A methionine on a helix of the target, an SCP2 domain protein from Halobacteria, marked the site studied here: in the starting antibody Fv, every heavy-chain CDR loop converged on it. All structures and outcomes below came from prediction, and none was measured.

Target sequence: MSIAFPSEGDEWIEMYGELLDDNDDYTEAGSGWGVGFNGDFVFIIEPDDAYDGDPLYFFLGLEDGSCTDAYQVADPDDEEYGFIFRGPYSNWKRLFQGELGPVDGMMSGEFDIEGDMQKILQYSQAAVEMTETGRDIDTDFEY

Starting design: VH: QVQLVESGAEVKKPGSSVKVSCKASGGISSADLYSWVRQAPGRGLEWMGRFIPVLDTTNYAQNFPGRVTITADKSTSTVYMELRSLTSDDTAVYYCAREKILKGMDVWGQGTMVTVSS VL: AIRMTQSPSTLSASVGDRVTITCRASQTVFRKLAWYQQKPGKAPKLLIYDASSLQSGVPSRFSGSGSGTEFTLTISSLQPDDFATYYCQQDDPMIPSTFGQGTRLEIK

Predicted structure:
Amino acid sequence: MSIAFPSEGDEWIEMYGELLDDNDDYTEAGSGWGVGFNGDFVFIIEPDDAYDGDPLYFFLGLEDGSCTDAYQVADPDDEEYGFIFRGPYSNWKRLFQGELGPVDGMMSGEFDIEGDMQKILQYSQAAVEMTETGRDIDTDFEY
Amino acid sequence: QVQLVESGAEVKKPGSSVKVSCKASGGISSADLYSWVRQAPGRGLEWMGRFIPVLDTTNYAQNFPGRVTITADKSTSTVYMELRSLTSDDTAVYYCAREKILKGMDVWGQGTMVTVSS
Amino acid sequence: AIRMTQSPSTLSASVGDRVTITCRASQTVFRKLAWYQQKPGKAPKLLIYDASSLQSGVPSRFSGSGSGTEFTLTISSLQPDDFATYYCQQDDPMIPSTFGQGTRLEIK
């Protein structure tokens, strides 16, 4: 069954975390991530012309090829994380529909990245697998 | 769109150094990478090193230990490659190339012939 | 450094032939592989990136496939303009890059 996005955001990110943790390609590509540094992410979905609602915030616990946590939060400042991946709703939709690549989005400025960029580029294959995982969710993009 | 224009041909003596310049007509983008690749006459392509503007860092091929330095001047949109302690084995065409991350080297300079004669 | 080995080193073919060039990496490069064409006296030209993505302006008779350690470049119907030398390249930006030794495609 499809998951409505963004209105079922908490169900969406929980499914994402389960699928990512079960993704053997991500397990391989993400090996070493978060070992010796905080590898946890916050995803920020911002309003734009298509989506005029509140921002969504997802917390993702990532360590050594595993997804240890995945949940929606009300305020990212209540979380401890090492990285932020931020962009407007429409660019998140394009990313998970296969119309925008994760590295392309980072380098073009279509997504804003906070955190150690060298770590992110060293693990670029993990970013690809994380994006593929999101594309595997049967998502009903409401906007 | 981006064009890379390299400095002119050079003739050098063994033991000297050469510094080749590569001007990027569209400027040095933080989204791009800049590599140097050489090719000796009749031989294959040999990657030498790259500048990574977003990180302000470089990485180098292992077969040039301590001999290659790649630098950039963003104000003049120019990337440089300096090769030290030249020998006749360094006679080659030296190319600069723009890379897009994970999308290959899609723009190349015209090549700079460096001849090292004993 | 990751070694890239191409085969064959030289290939003779006729216009209209289907040709295949292989590239083998000494360890996995995932899909971080590019293919280039070079004609004498000219800079190399990018054909394929990300193992199978066709560069803009490259004819559709060129295709790439593979992942991990084994990759192929295929020309489905050889044209006169395709006689050149072809190189594969491991394309991870965060490690030293390497080219294969090249494959010279000659007219039969």

Residues were numbered sequentially along each chain, not by an antibody scheme. The methionine, target Met107, shared the site with target Val103, Asp104 and a helical stretch from Met117 to Val128. Each step was built on, and compared with, the best design so far, called the current lead.

## Step 1

Heavy-chain Ser30Ile/Lys103Tyr with light-chain Lys32Ser ranked far worse than the starting design. Heavy-chain Tyr103 rested against target Asp104 but could not keep lysine's salt bridge. The hydrogen bond from light-chain position 32 moved from target Ser124 to Gln125, and heavy-chain Leu102 gained contact with Ser124. The lost charge pair was a plausible cost, though not isolated.

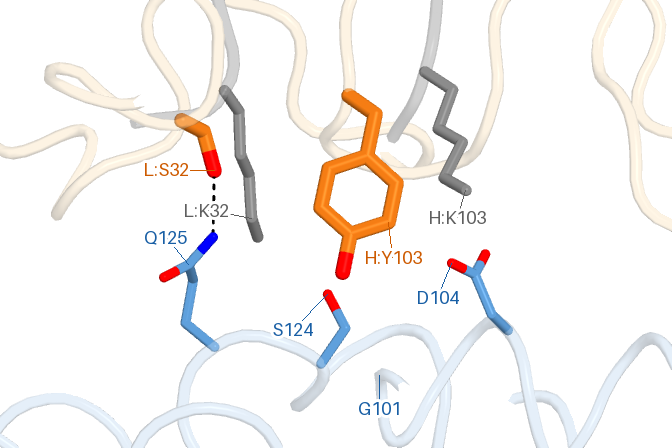
Light-chain Lys32Ser and heavy-chain Lys103Tyr (old side chains gray, new orange) with target Asp104, Ser124 and Gln125 (blue). Here and below, any dashes link polar atoms that lie close in one sampled model; some don't hold up in repeat predictions, and the text doesn't count them.

## Step 2

The calculation strongly disfavored heavy-chain Val54Met with light-chain Phe30Asn. The valine had packed against target Met107 and the phenylalanine against target Gln125. The variant could not be placed reliably, leaving its contacts unknown.

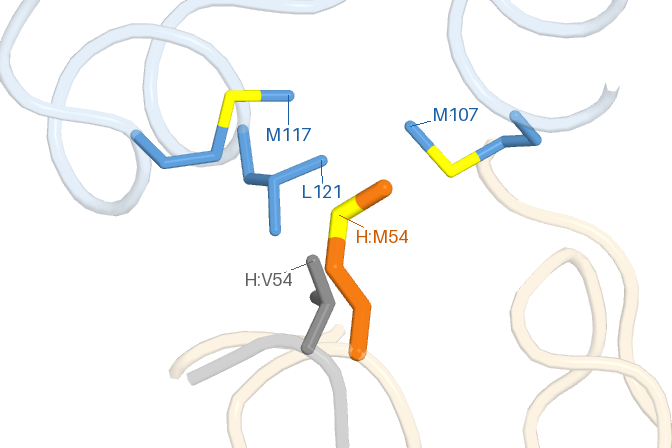
Heavy-chain Val54Met with target Met107, Met117 and Leu121.

## Step 3

Heavy-chain Ile101Lys with light-chain Lys32Phe was computed to be highly unfavorable, and no dependable complex emerged. A charge replaced the isoleucine lying on nonpolar target Val103 and Met107, while phenylalanine could not supply the side-chain hydrogen bond to target Ser124. Either change might have been responsible.

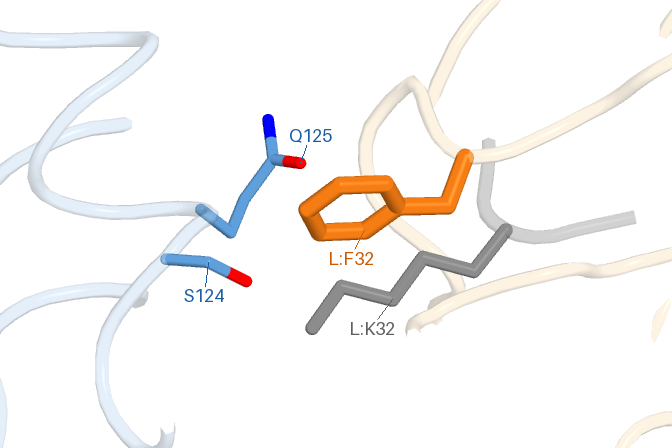
Light-chain Lys32Phe with target Ser124 and Gln125.

## Step 4

Heavy-chain Leu55Gln with light-chain Met94Gln ranked much worse. The leucine had contacted target Met117, Gln118 and Leu121, and the methionine target Leu121 and Gln122. Polar amides probably suited the surface around Leu121 poorly, although the variant's placement was uncertain.

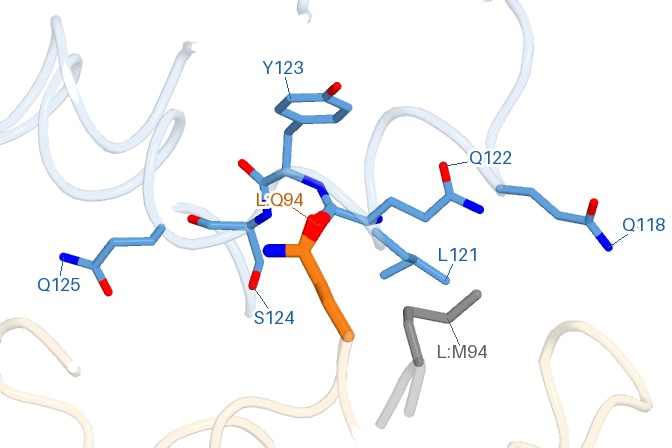
Light-chain Met94Gln with target Gln118, Leu121 and Gln122.

## Step 5

Heavy-chain Ala31Val/Ile101Leu was strongly disfavored. Both original residues had lain against target Met107, so added bulk or shifted branching may have spoiled a close fit. No trustworthy model was available to confirm this.

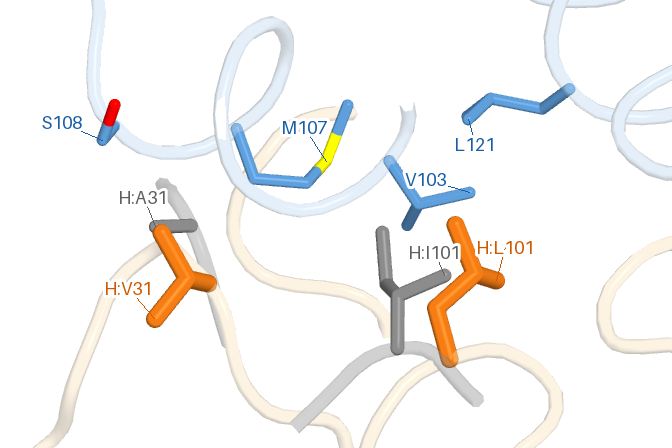
Heavy-chain Ala31Val/Ile101Leu with target Val103, Met107 and Leu121.

## Step 6

Heavy-chain Lys103Arg with light-chain Lys32Arg ranked better and became the current lead. Heavy-chain Arg103 kept the salt bridge to target Asp104 and also packed against it, as a broad guanidinium group can. The light-chain hydrogen bond moved from target Ser124 to Gln125, and heavy-chain Leu102 met Ser124. Those last changes had also occurred in step 1, so they did not guarantee a gain.

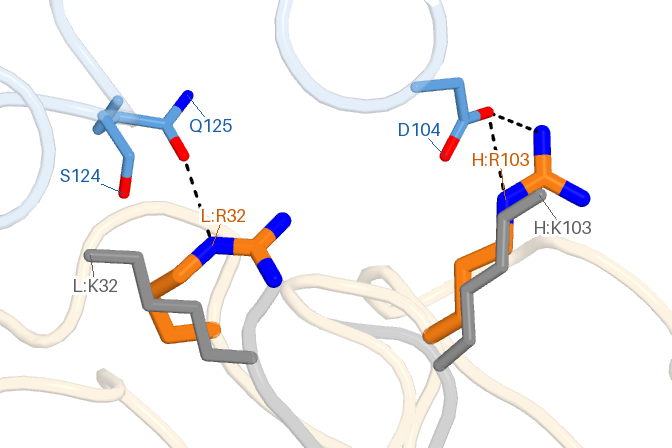
Light-chain Lys32Arg and heavy-chain Lys103Arg with target Asp104, Ser124 and Gln125.

## Step 7

Heavy-chain Arg103Asn, made alone, was computed to be unfavorable. The short, neutral asparagine lost the salt bridge and scarcely reached target Asp104, suggesting that this position needed length and positive charge.

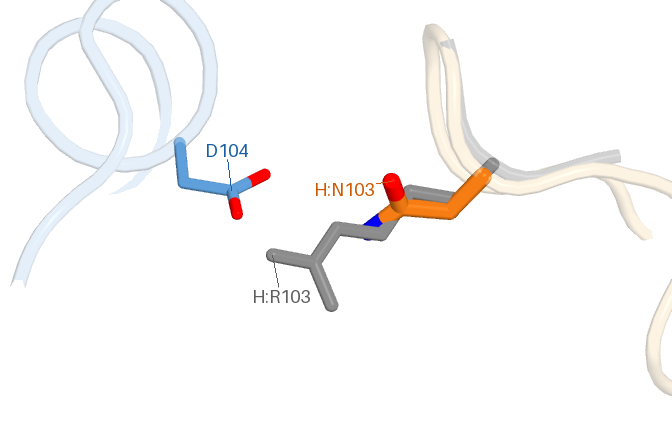
Heavy-chain Arg103Asn with target Asp104.

## Step 8

Heavy-chain Ala31Gly/Ile101Leu with light-chain Phe30Gln ranked far worse. The glycine only grazed target Met107, and the leucine kept target Val103 but exchanged Met107 for Ser124. Whereas the phenylalanine had covered target Glu28, Ala29 and Gln125 in the current lead, glutamine merely brushed Glu28. Heavy-chain Arg103 also lost its salt bridge, so no single cause stood out.

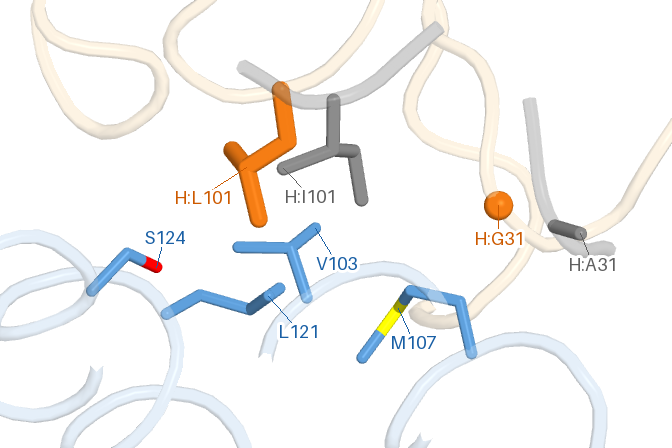
Heavy-chain Ala31Gly/Ile101Leu with target Val103, Met107, Leu121 and Ser124.

## Step 9

Heavy-chain Leu55Tyr with light-chain Phe30His/Arg31His was heavily disfavored and gave no credible arrangement. The substitutions enlarged the residue facing target Met117 and Leu121, made the ring over target Ala29 more polar, and removed the arginine that formed a salt bridge with target Glu129. Their effects could not be separated.

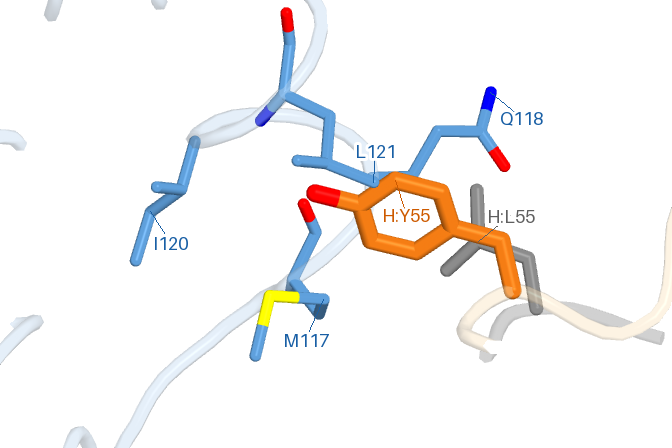
Heavy-chain Leu55Tyr, laid onto the earlier design's pose, with target Met117, Gln118 and Leu121.

## Step 10

Heavy-chain Ala31Ser ranked about level with the current lead and was not kept. Serine packed against target Met107 as alanine had, suggesting room for a small hydroxyl but no benefit from it.

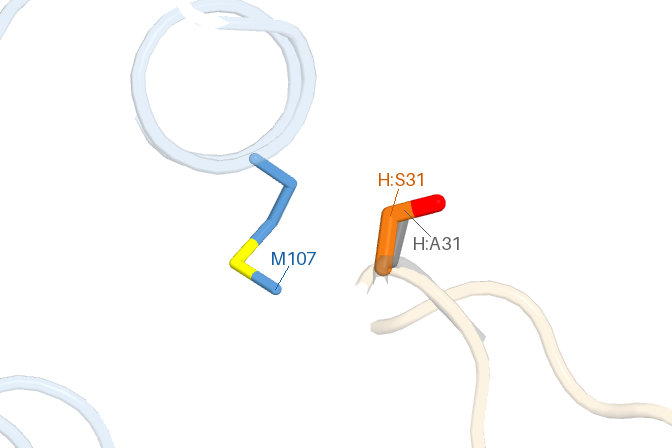
Heavy-chain Ala31Ser with target Met107.

## Step 11

On its own, light-chain Arg31Asn was computed to be very unfavorable. The salt bridge to target Glu129 gave way to a glancing contact with target Gln125. As in step 7, asparagine appeared unable to replace a long cation facing a carboxylate.

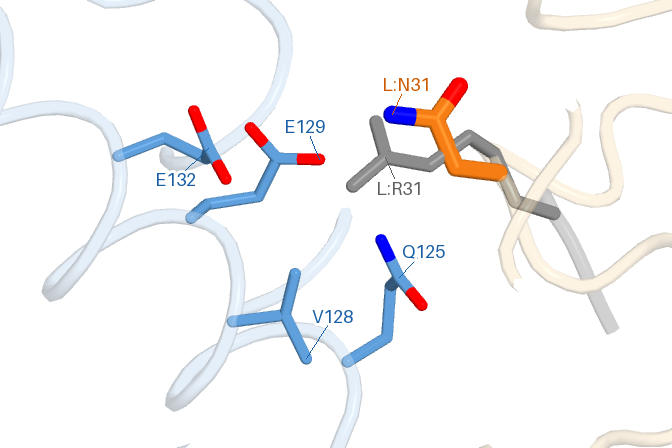
Light-chain Arg31Asn with target Gln125, Val128, Glu129 and Glu132.

## Step 12

The calculation favored heavy-chain Leu33Met/Leu102Arg with light-chain Arg32Met, and all three were carried forward. Heavy-chain Leu102 had rested on target Val103 and Ser124; arginine there hydrogen-bonded to Ser124 and Gln125 and packed along Gln125. Light-chain Met32 gave up the hydrogen bond to Gln125 and hardly touched Ser124, so the heavy chain seemed to take over this polar patch. Heavy-chain Ile101 additionally reached target Leu121, while heavy-chain position 33 had no persistent target contact before or after.

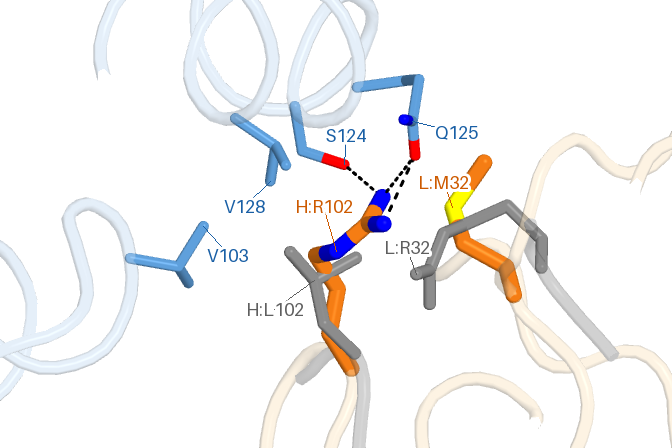
Heavy-chain Leu102Arg and light-chain Arg32Met with target Val103, Ser124 and Gln125.

## Step 13

Heavy-chain Arg102Asn with light-chain Thr28Ile/Phe30Leu ranked far worse, and its position on the target was unresolved. Asparagine may have been too short to span target Ser124 and Gln125, and leucine lacked the flat ring that had covered target Glu28 and Ala29. The threonine had made no consistent contact.

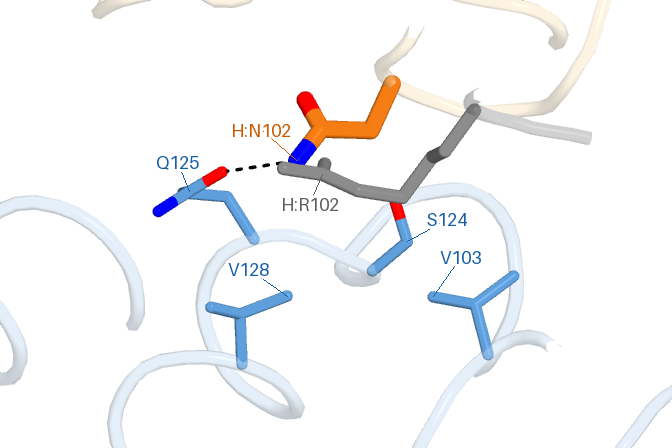
Heavy-chain Arg102Asn with target Val103, Ser124 and Gln125.

## Step 14

Heavy-chain Ser30Gly/Ile101Leu with light-chain Met94Gly was strongly disfavored. The heavy-chain positions kept their contacts. The methionine, however, had packed against target Gln118, Leu121 and Gln122, and glycine only skimmed the latter two. Light-chain Arg31 also lost its salt bridge to target Glu129. These light-chain losses offered the likeliest explanation.

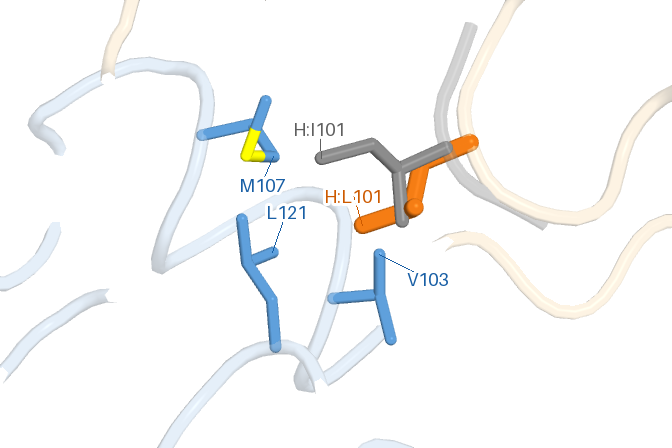
Heavy-chain Ile101Leu with target Val103, Met107 and Leu121.

## Step 15

Heavy-chain Ser30Tyr with light-chain Phe30Tyr ranked much worse and yielded no reliable complex. The serine had been at the fringe of target Met107. Either a bulky ring there or an added hydroxyl near target Glu28, Ala29 and Gln125 could have interfered.

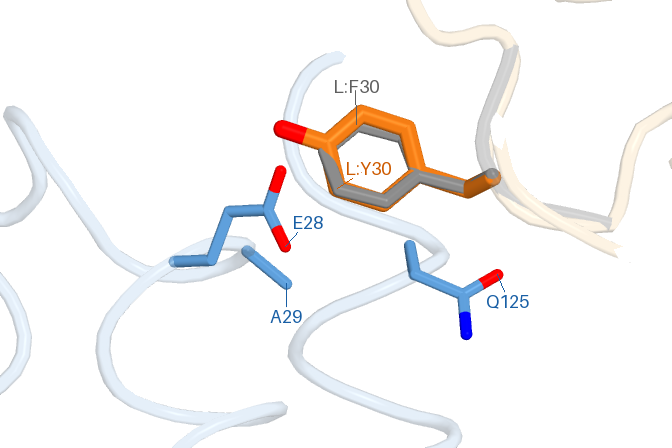
Light-chain Phe30Tyr, laid onto the earlier design's pose, with target Glu28, Ala29 and Gln125.

## Step 16

Heavy-chain Ser30Lys was computed to be favorable and was retained. Lysine, like serine, made only marginal contact with target Met107, so the contacts did not explain the gain. Longer-range attraction to this acidic target was one possibility.

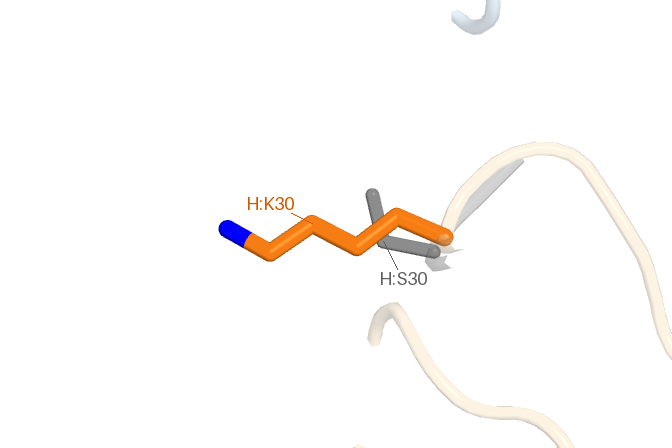
Heavy-chain Ser30Lys, with no target residue near enough to be drawn.

## Final design

The best design overall carried heavy-chain Ser30Lys/Leu33Met/Leu102Arg/Lys103Arg and light-chain Lys32Met. It ranked far better than the start, and its interface was predicted with confidence.

Final sequence: VH: QVQLVESGAEVKKPGSSVKVSCKASGGISKADMYSWVRQAPGRGLEWMGRFIPVLDTTNYAQNFPGRVTITADKSTSTVYMELRSLTSDDTAVYYCAREKIRRGMDVWGQGTMVTVSS VL: AIRMTQSPSTLSASVGDRVTITCRASQTVFRMLAWYQQKPGKAPKLLIYDASSLQSGVPSRFSGSGSGTEFTLTISSLQPDDFATYYCQQDDPMIPSTFGQGTRLEIK

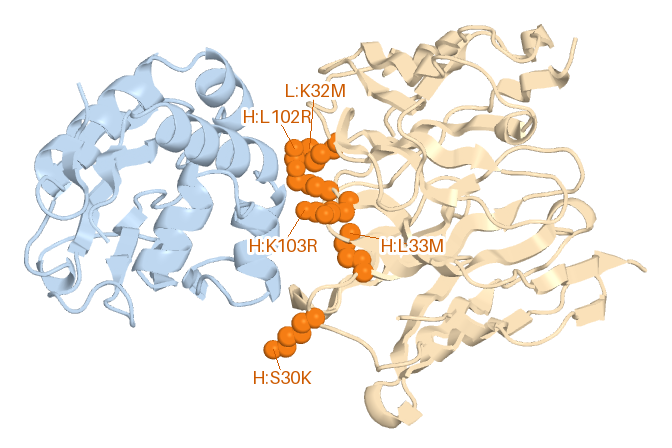
The final complex, with the target pale blue, the binder pale orange and side chains differing from the start as orange spheres.

## What the predictions favored

The predictions favored a closely fitted nonpolar core: heavy-chain Ala31, Val54 and Ile101 around target Met107, heavy-chain Leu55 and light-chain Met94 around target Leu121, and light-chain Phe30 across target Glu28, Ala29 and Gln125. Serine was tolerated at heavy-chain position 31. Every other variant touching these positions ranked far worse, although each carried several substitutions, leaving individual requirements uncertain.

Around this core, long cationic side chains were preferred: heavy-chain Arg103 at target Asp104, heavy-chain Arg102 at target Ser124 and Gln125, and heavy-chain Lys30 at the periphery. Light-chain Arg31 was also worth keeping, though its earlier salt bridge to target Glu129 was not among the final model's main contacts. The calculations argued against trading the salt-bridging arginines for short, neutral amides and, more tentatively, against making the core more polar, bulkier, smaller or differently branched.